# Editing a minibinder against ketohydroxyglutarate aldolase

A tyrosine, set in a strand that runs into a proline-rich loop, is the most distinctive residue of this site on ketohydroxyglutarate aldolase from Actinomycetes. A script made changes to a 94-residue minibinder against it, each round building on the best design so far, called the reference. All structures and binding outcomes here were computed, and none was measured.

Target sequence: MNNPSPGAEPVGVILSVDPDRFSDVVEALRRTGLTVTGEQPVLGTLAGTIAEDRIPELSRVDGVESVDRERTYRLPPPDSPVE

Starting binder: SKKRAEYYLKYFIKALKREGEDYAAELLELLMKKGLLTLEEDKNGVINVYVNIPGKSPDENIPIIRMEPEPDGRTVKVTILPDKQLKKVEKLVQ

Predicted structure:
């Protein structure tokens, strides 16, 4: 129930990969330490989680076009207006 | 519930505008207005936003946003398709 240490918790990422090589690139990404949570082969999109310090290694995998990490937002307090 | 999921999505769209992500924000507003978004909340409270493709079955819905609320009720982690992929999705719905 305690908060995990920074860098110990996996970080969500979205990747663009070459759709013509999708399966091969995904397999290489898994070997780099990516846990895949979703695939869209037609778009060449892959969702997953990875240790934060390993994110730069994802960009180096041949066939990866981009890597974007999750964004974190703090919501207004529950009784604040949302417009 | 759908009201909770819509709350998070509307907040995220406003956040995109504040961050200067105008294309993503405008596309999401258009898709909401056209009724082309499906919001699903799983047992863990994770909200997935899908785009419905006109003329295609729901099995071909495309996930574009994942929103993971933290237990504190004040923080949400969000991933969204990059603009390049969002443009491909826009072409599919036009």
């Amino acid at each position: 129930m305690n908060n995990p240490s920074p860098g110990a918790e996996p970080v969500g990422v979205i990747l663009s990969v070459d759709p013509d090589r999708f399966s091969d690139v995904v397999e290489a990404l898994r070997r780099t330490g990516l846990t895949v949570t979703g695939e869209q082969p037609v778009l060449g999109t892959l969702a997953g989680t990875i240790a934060e310090d390993r994110i730069p290694e994802l960009s180096r995998v041949d066939g990866v076009e981009s890597v974007d990490r999750e964004r974190t937002y703090r919501l207004p307090p529950p009784d604040s207006p949302v417009e | 519930s759908k009201k909770r999921a819509e709350y998070y999505l509307k907040y995220f769209i406003k956040a995109l505008k504040r961050e200067g992500e105008d294309y993503a924000a405008e596309l999401l507003e258009l898709l909401m207005k056209k009724g082309l978004l499906t919001l699903e909340e799983d047992k863990n409270g994770v909200i997935n936003v899908y785009v419905n493709i006109p003329g295609k079955s729901p099995d071909e819905n495309i996930p574009i946003i994942r929103m993971e609320p933290e237990p504190d009720g004040r923080t949400v982690k969000v991933t969204i398709l990059p603009d390049k992929q969002l443009k491909k999705v826009e072409k599919l719905v036009q």

In the starting model, binder strand 4 paired with the target backbone from Arg71 to Leu75, while helix 1 covered target Tyr73, Leu75 and Pro76. Binder strand 3 and helix 3 reached another patch around target Leu43.

## Round 1: Q85N

Binder Gln85, in helix 3, hydrogen-bonded to target Ser16. Shortened to asparagine, it gave a design predicted to bind more tightly, which became the reference. Asn85 kept that bond, added one to the target Leu43 backbone and rested against Thr45. The shorter amide probably fitted this spot more closely.

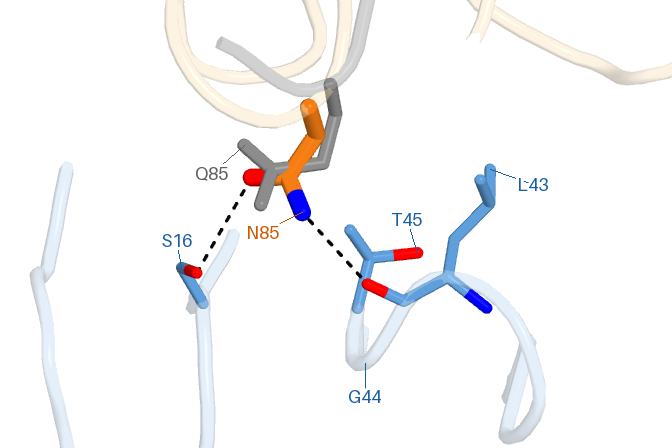
Q85N, with the old side chain gray, the new one orange, and target Ser16, Leu43, Gly44 and Thr45 blue. Here and below, any dashes link polar atoms that lie close in one sampled model; some don't hold up in repeat predictions, and the text doesn't count them.

## Round 2: Y11R/V76A/T79R/I80R

In binder helix 1, Tyr11 lay against target Tyr73 and Leu75 and bonded to the target Arg74 backbone. In strand 4, Val76 paired with target Tyr73 and touched Leu75, Thr79 met target Glu70, and Ile80 grazed target Ile14 and Arg71. Predicted binding tightened, and all four changes were carried forward.

The pose shifted. Binder Arg11 hydrogen-bonded to the backbone of target Leu75 and Pro76, while Arg79 stretched across target Gly12, Val13, Ile14 and Glu70 and bonded to the Gly48 backbone. Binder Ala76 kept valine's contacts, and Arg80 stayed peripheral. Arginine's long reach toward backbone carbonyls may have helped, though no change was isolated.

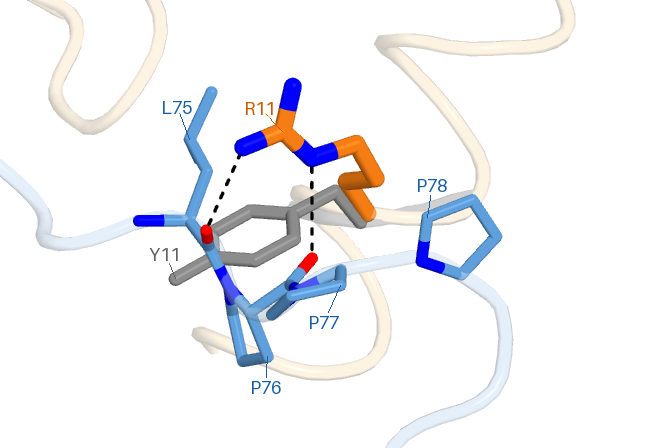
Y11R beside target Leu75, Pro76, Pro77 and Pro78, with the old binder laid onto the new pose.

## Round 3: A15M/R18E/T75L/V78R

Binder Ala15 touched target Tyr73, Arg18 sat against target Arg74, and Thr75 lay along target residues 72 to 74. Binder Val78 paired with target Arg71 and leaned on Tyr73. This variant was predicted to bind far more weakly and was dropped.

Binder Met15 reached target Leu75, Glu18 lost steady contact, and the new leucine touched only target Arg74. Binder Arg78 paired with target Tyr73 instead of Arg71 and lay against Tyr73 and Leu75. A charge on that largely nonpolar surface was one plausible cost.

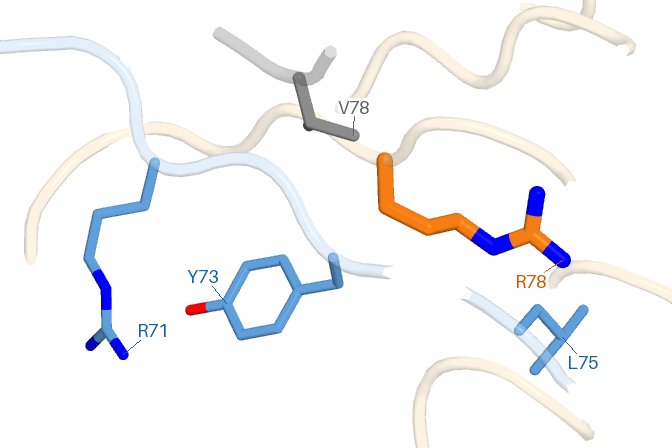
V78R with target Arg71, Tyr73 and Leu75.

## Round 4: Y8P/R11F/F12W/A76L

Binder Tyr8, Arg11, Phe12 and Ala76 all touched target Leu75, with Arg11 also bonding to the loop backbone. Much weaker binding was predicted, so the reference stood. Binder Pro8 had no lasting contact, Phe11 packed without hydrogen bonds, Trp12 bonded to target Tyr73 but left Leu75, and Leu76 kept the strand pairing. Proline may also have strained helix 1.

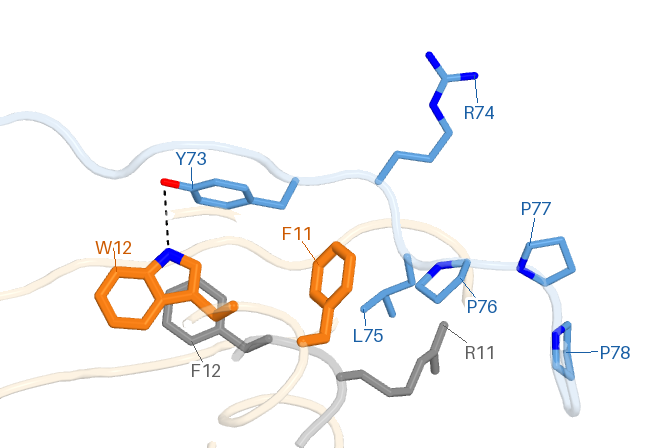
R11F/F12W beside the target stretch from Tyr73 to Pro78.

## Round 5: R11V/K77Y

Binder Arg11 held the backbone of target Leu75 and Pro76, whereas Lys77 only brushed target residues 70 to 72. The pair was rejected, being predicted to bind far more weakly. In a shifted pose, binder Val11 touched the loop without hydrogen bonds, Tyr77 lay on target Thr72 and Arg74, and binder Lys14 released target Pro76 and Pro77. A looser hold on the loop seemed a likely contributor.

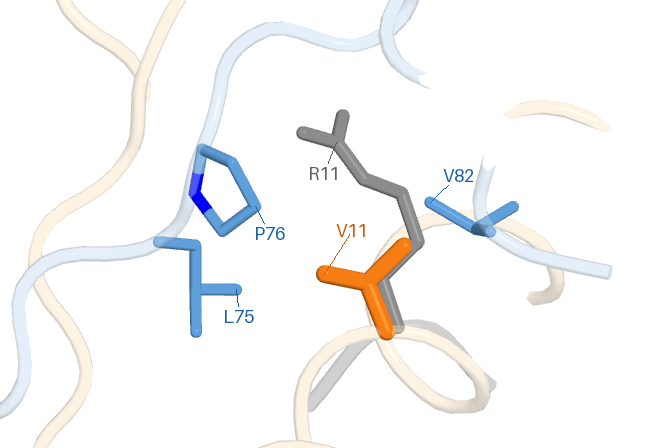
R11V near target Leu75, Pro76 and Val82, with the old binder superimposed on the new pose.

## Round 6: R18V/R74E

Binder Arg18 sat near the like charge of target Arg74, and the binder's own Arg74, in a loop, shared a backbone hydrogen bond with target Leu75. Predicted binding was about the same, and neither change was kept. Binder Val18 made only glancing contacts, while Glu74 retained the backbone bond and formed a salt bridge with target Arg74. Water may have screened these charges.

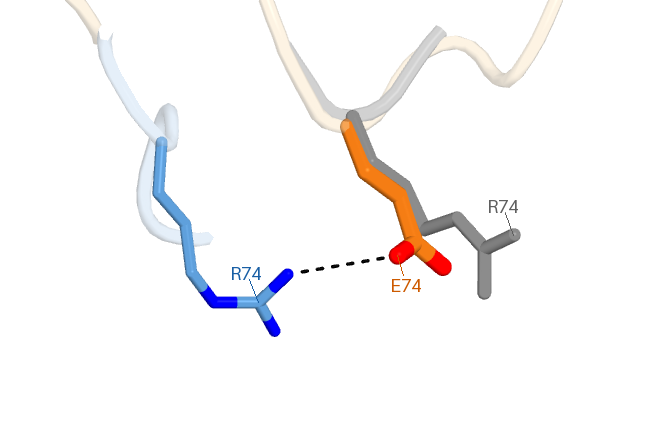
Binder change R74E with target Arg74.

## Round 7: I62L/P63Q

In binder strand 3, Ile62 rested on target Leu43 and Pro63 on target Gln40. The changed design was predicted to bind more tightly and became the reference. Binder Leu62 covered both target Val42 and Leu43, and the Gln63 backbone hydrogen-bonded to target Gln40. Broader hydrophobic coverage, a backbone freed from proline's ring, or both could explain the gain.

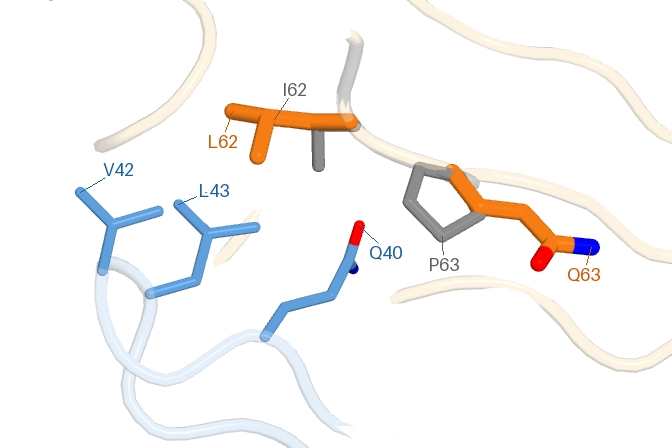
I62L/P63Q with target Gln40, Val42 and Leu43.

## Round 8: E19Q

Binder Glu19, in helix 1, formed a salt bridge with target Arg71 and touched Tyr73. Removing its charge left predicted binding essentially level, and the reference was retained. Gln19 merely grazed target Arg71, suggesting that this bridge was dispensable.

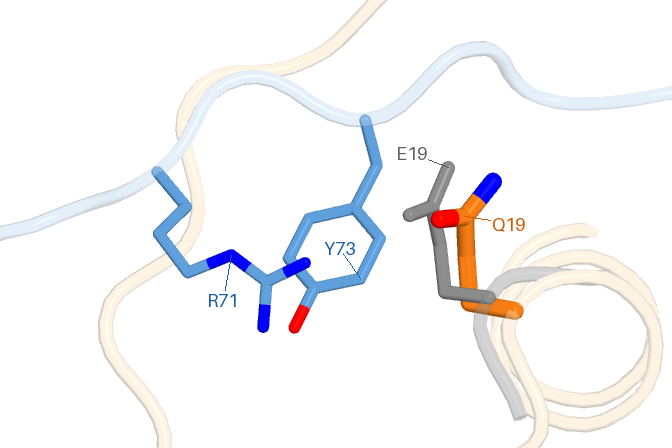
E19Q with target Arg71 and Tyr73.

## Round 9: Y8G/E21Y/L62S/A76V

Binder Tyr8 and Ala76 touched target Leu75, loop residue Glu21 engaged target Arg71 and Tyr73, and binder Leu62 covered target Val42 and Leu43. The design was predicted to bind much more weakly and was set aside.

Binder Gly8 and Ser62 gave up that packing, Tyr21 hydrogen-bonded to target Arg71, and Val76 matched alanine's contacts. Lost hydrophobic cover probably mattered, and glycine may have loosened the helix.

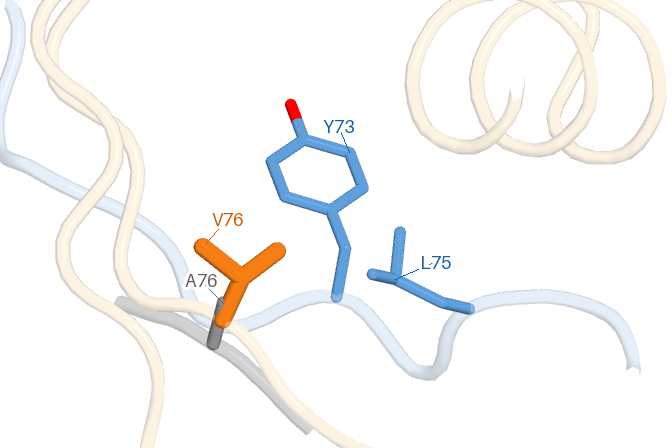
A76V with target Tyr73 and Leu75.

## Round 10: E21W/A76T/R79Y/R80F

Binder Glu21 bridged to target Arg71, Ala76 paired with target Tyr73, Arg79 spanned target Gly12 to Ile14, and Arg80 hardly reached the target. The prediction showed little difference in binding, so the reference stayed.

The pose shifted and strand 4 slid: binder Thr76 paired with target Leu75, and Phe80 with target Arg71. Binder Trp21 lay on target Tyr73, and Tyr79 on target Glu70 and Thr72. The new contacts apparently offset those lost.

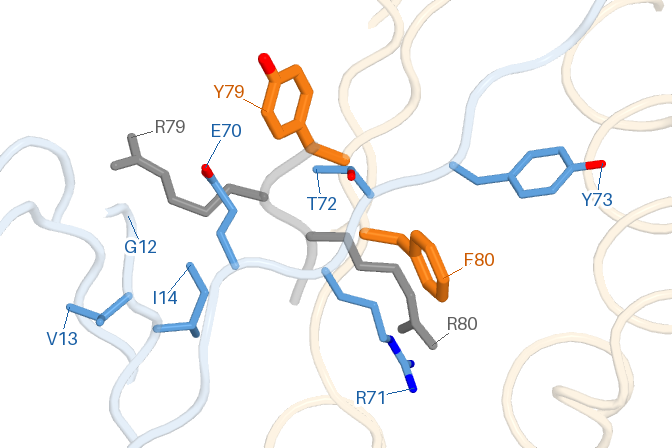
R79Y/R80F with target Gly12 to Ile14 and Glu70 to Tyr73.

## Round 11: Y7R/A76I

Binder Tyr7, in helix 1, lay against target Pro78, and Ala76 against target Leu75. Binding was predicted to be comparable, and the changes were not adopted. Binder Arg7 only skimmed target Ser80, while Ile76 preserved the packing and strand pairing. Binder Arg11 lost its bond to target Leu75, so that particular bond seemed inessential.

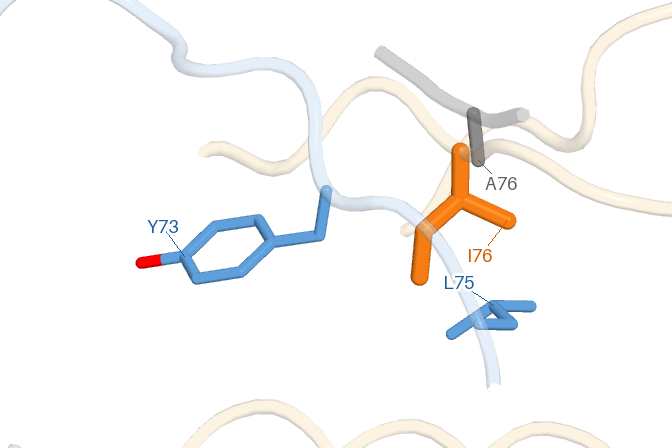
A76I beside target Tyr73 and Leu75.

## Round 12: E19K/E21K

Both binder glutamates formed salt bridges with target Arg71 and touched Tyr73. Reversing their charges scarcely moved predicted binding, and the reference remained. Neither lysine kept a steady target contact. The contacts did not explain this tolerance, although exposed salt bridges often contribute little.

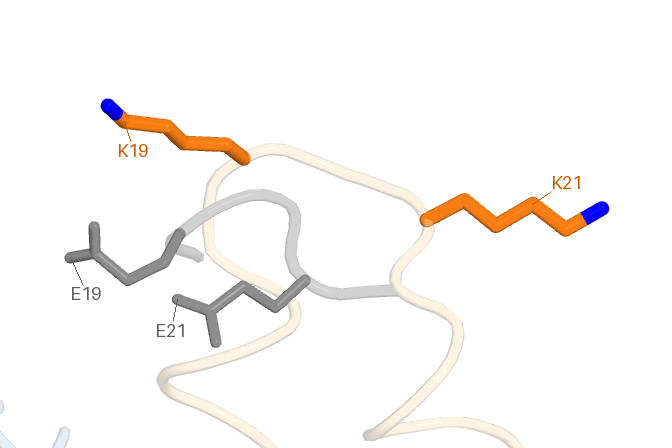
E19K/E21K, with the old binder laid onto the new pose and no target residue near enough to draw.

## Round 13: K84R

Binder Lys84, in helix 3, paired its charge with target Glu65. With arginine there, the design was predicted to bind about as tightly and was not kept. Arg84 bridged to target Asp68 and hydrogen-bonded to Ser66, apparently an even exchange.

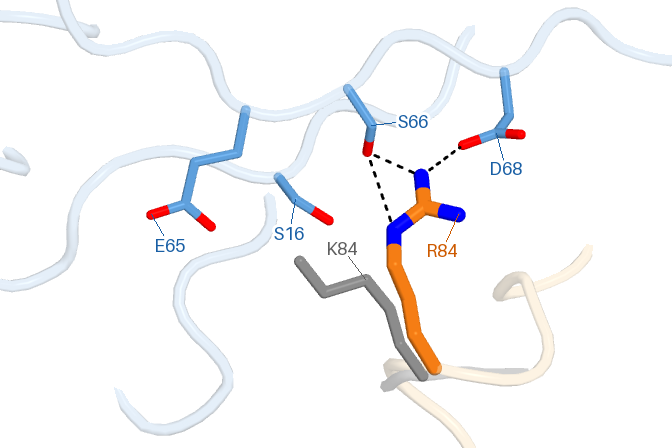
K84R with target Ser16, Glu65, Ser66 and Asp68.

## Round 14: E19D/K77Q

Binder Glu19 contacted target Arg71 and Tyr73, while Lys77 lay loosely beside target residues 70 to 72. Predicted binding held steady, leaving the reference in place. The shorter binder Asp19 lost the salt bridge, and Gln77 hydrogen-bonded to target Thr72. The effects were presumably small or cancelled.

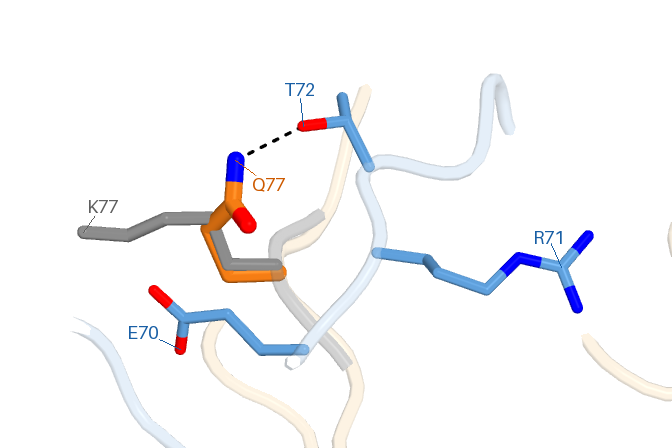
K77Q with target Glu70, Arg71 and Thr72.

## Round 15: F12I/V89E

Binder Phe12 rested on target Tyr73, and Val89, in helix 3, on target Leu43. Predicted binding became far weaker, and the pair was discarded. Binder Ile12 touched target Tyr73 and Leu75, but Glu89 almost left target Leu43, and binder Asn85 came off target Thr45. A carboxylate beside a hydrophobic patch, the missing aromatic ring, or both may have been responsible.

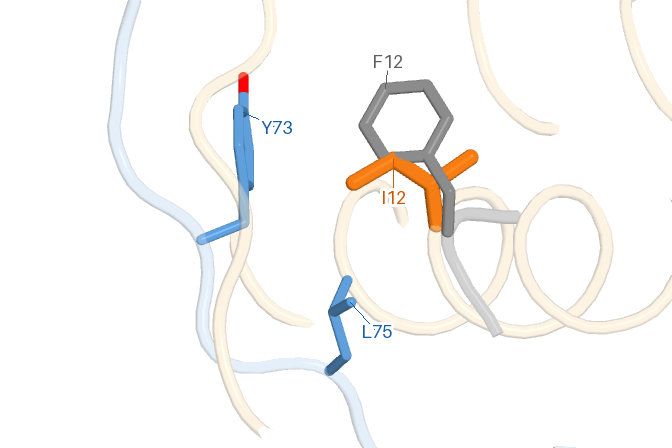
F12I with target Tyr73 and Leu75.

## Round 16: A15L

Binder Ala15, in helix 1, touched target Tyr73. Leucine made no appreciable difference to predicted binding and was not carried forward. Leu15 additionally reached target Pro76, but binder Leu16 and Glu19 lost their packing against target Tyr73, perhaps offsetting the added contact.

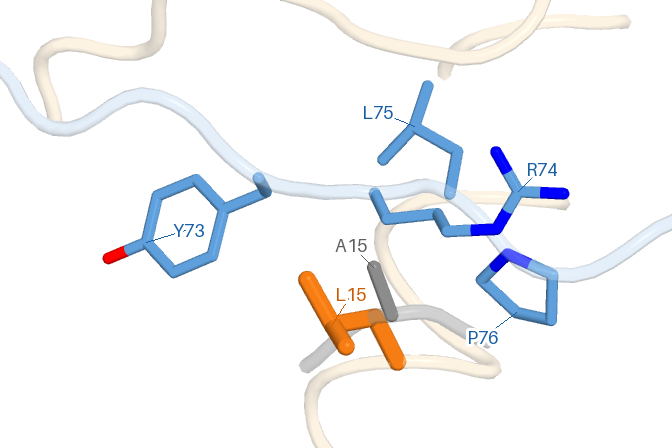
A15L with target Tyr73, Arg74, Leu75 and Pro76.

## Y11R/I62L/P63Q/V76A/T79R/I80R/Q85N

The best design combined the changes of rounds 1, 2 and 7. It was predicted to bind far more tightly than the start, with a confidently modelled interface.

Final binder: SKKRAEYYLKRFIKALKREGEDYAAELLELLMKKGLLTLEEDKNGVINVYVNIPGKSPDENLQIIRMEPEPDGRTAKVRRLPDKNLKKVEKLVQ

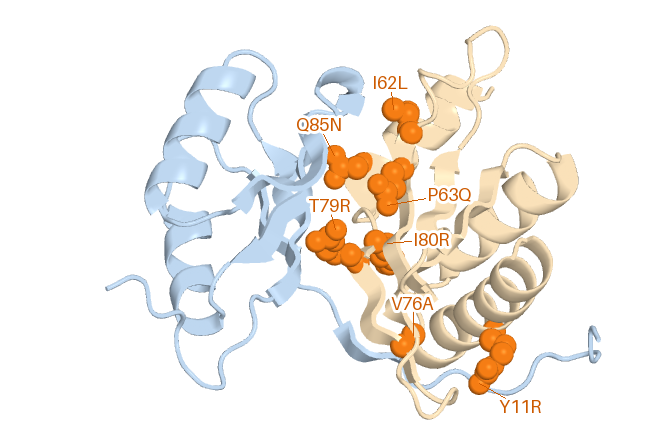
The final complex, with the target pale blue, the binder pale orange and side chains that differ from the start as orange spheres.

## What this target wants

The predictions favored a binder strand paired with the target backbone from Arg71 to Leu75, with nonpolar or aromatic side chains at binder positions 8, 12, 15 and 78 around target Tyr73 and Leu75. They also favored arginine at binder position 11, reaching the proline-rich loop. Binder Arg79 arrived in the same favorable set, although a rearranged interface did comparably without it.

Around target Leu43, the preferred design carried hydrophobic Leu62 and Val89, a backbone hydrogen bond from Gln63, and the short amide of Asn85, the only gain traced to a single change. Binder position 76 accepted alanine, threonine or isoleucine, and altering salt bridges at binder positions 19, 21, 74 and 84 made little predicted difference.

The predictions argued against proline or glycine at binder position 8, hydrophobic replacements for Arg11, serine at 62, and charges at 78 or 89. Each was tried only alongside other changes, so these cautions remain inferences.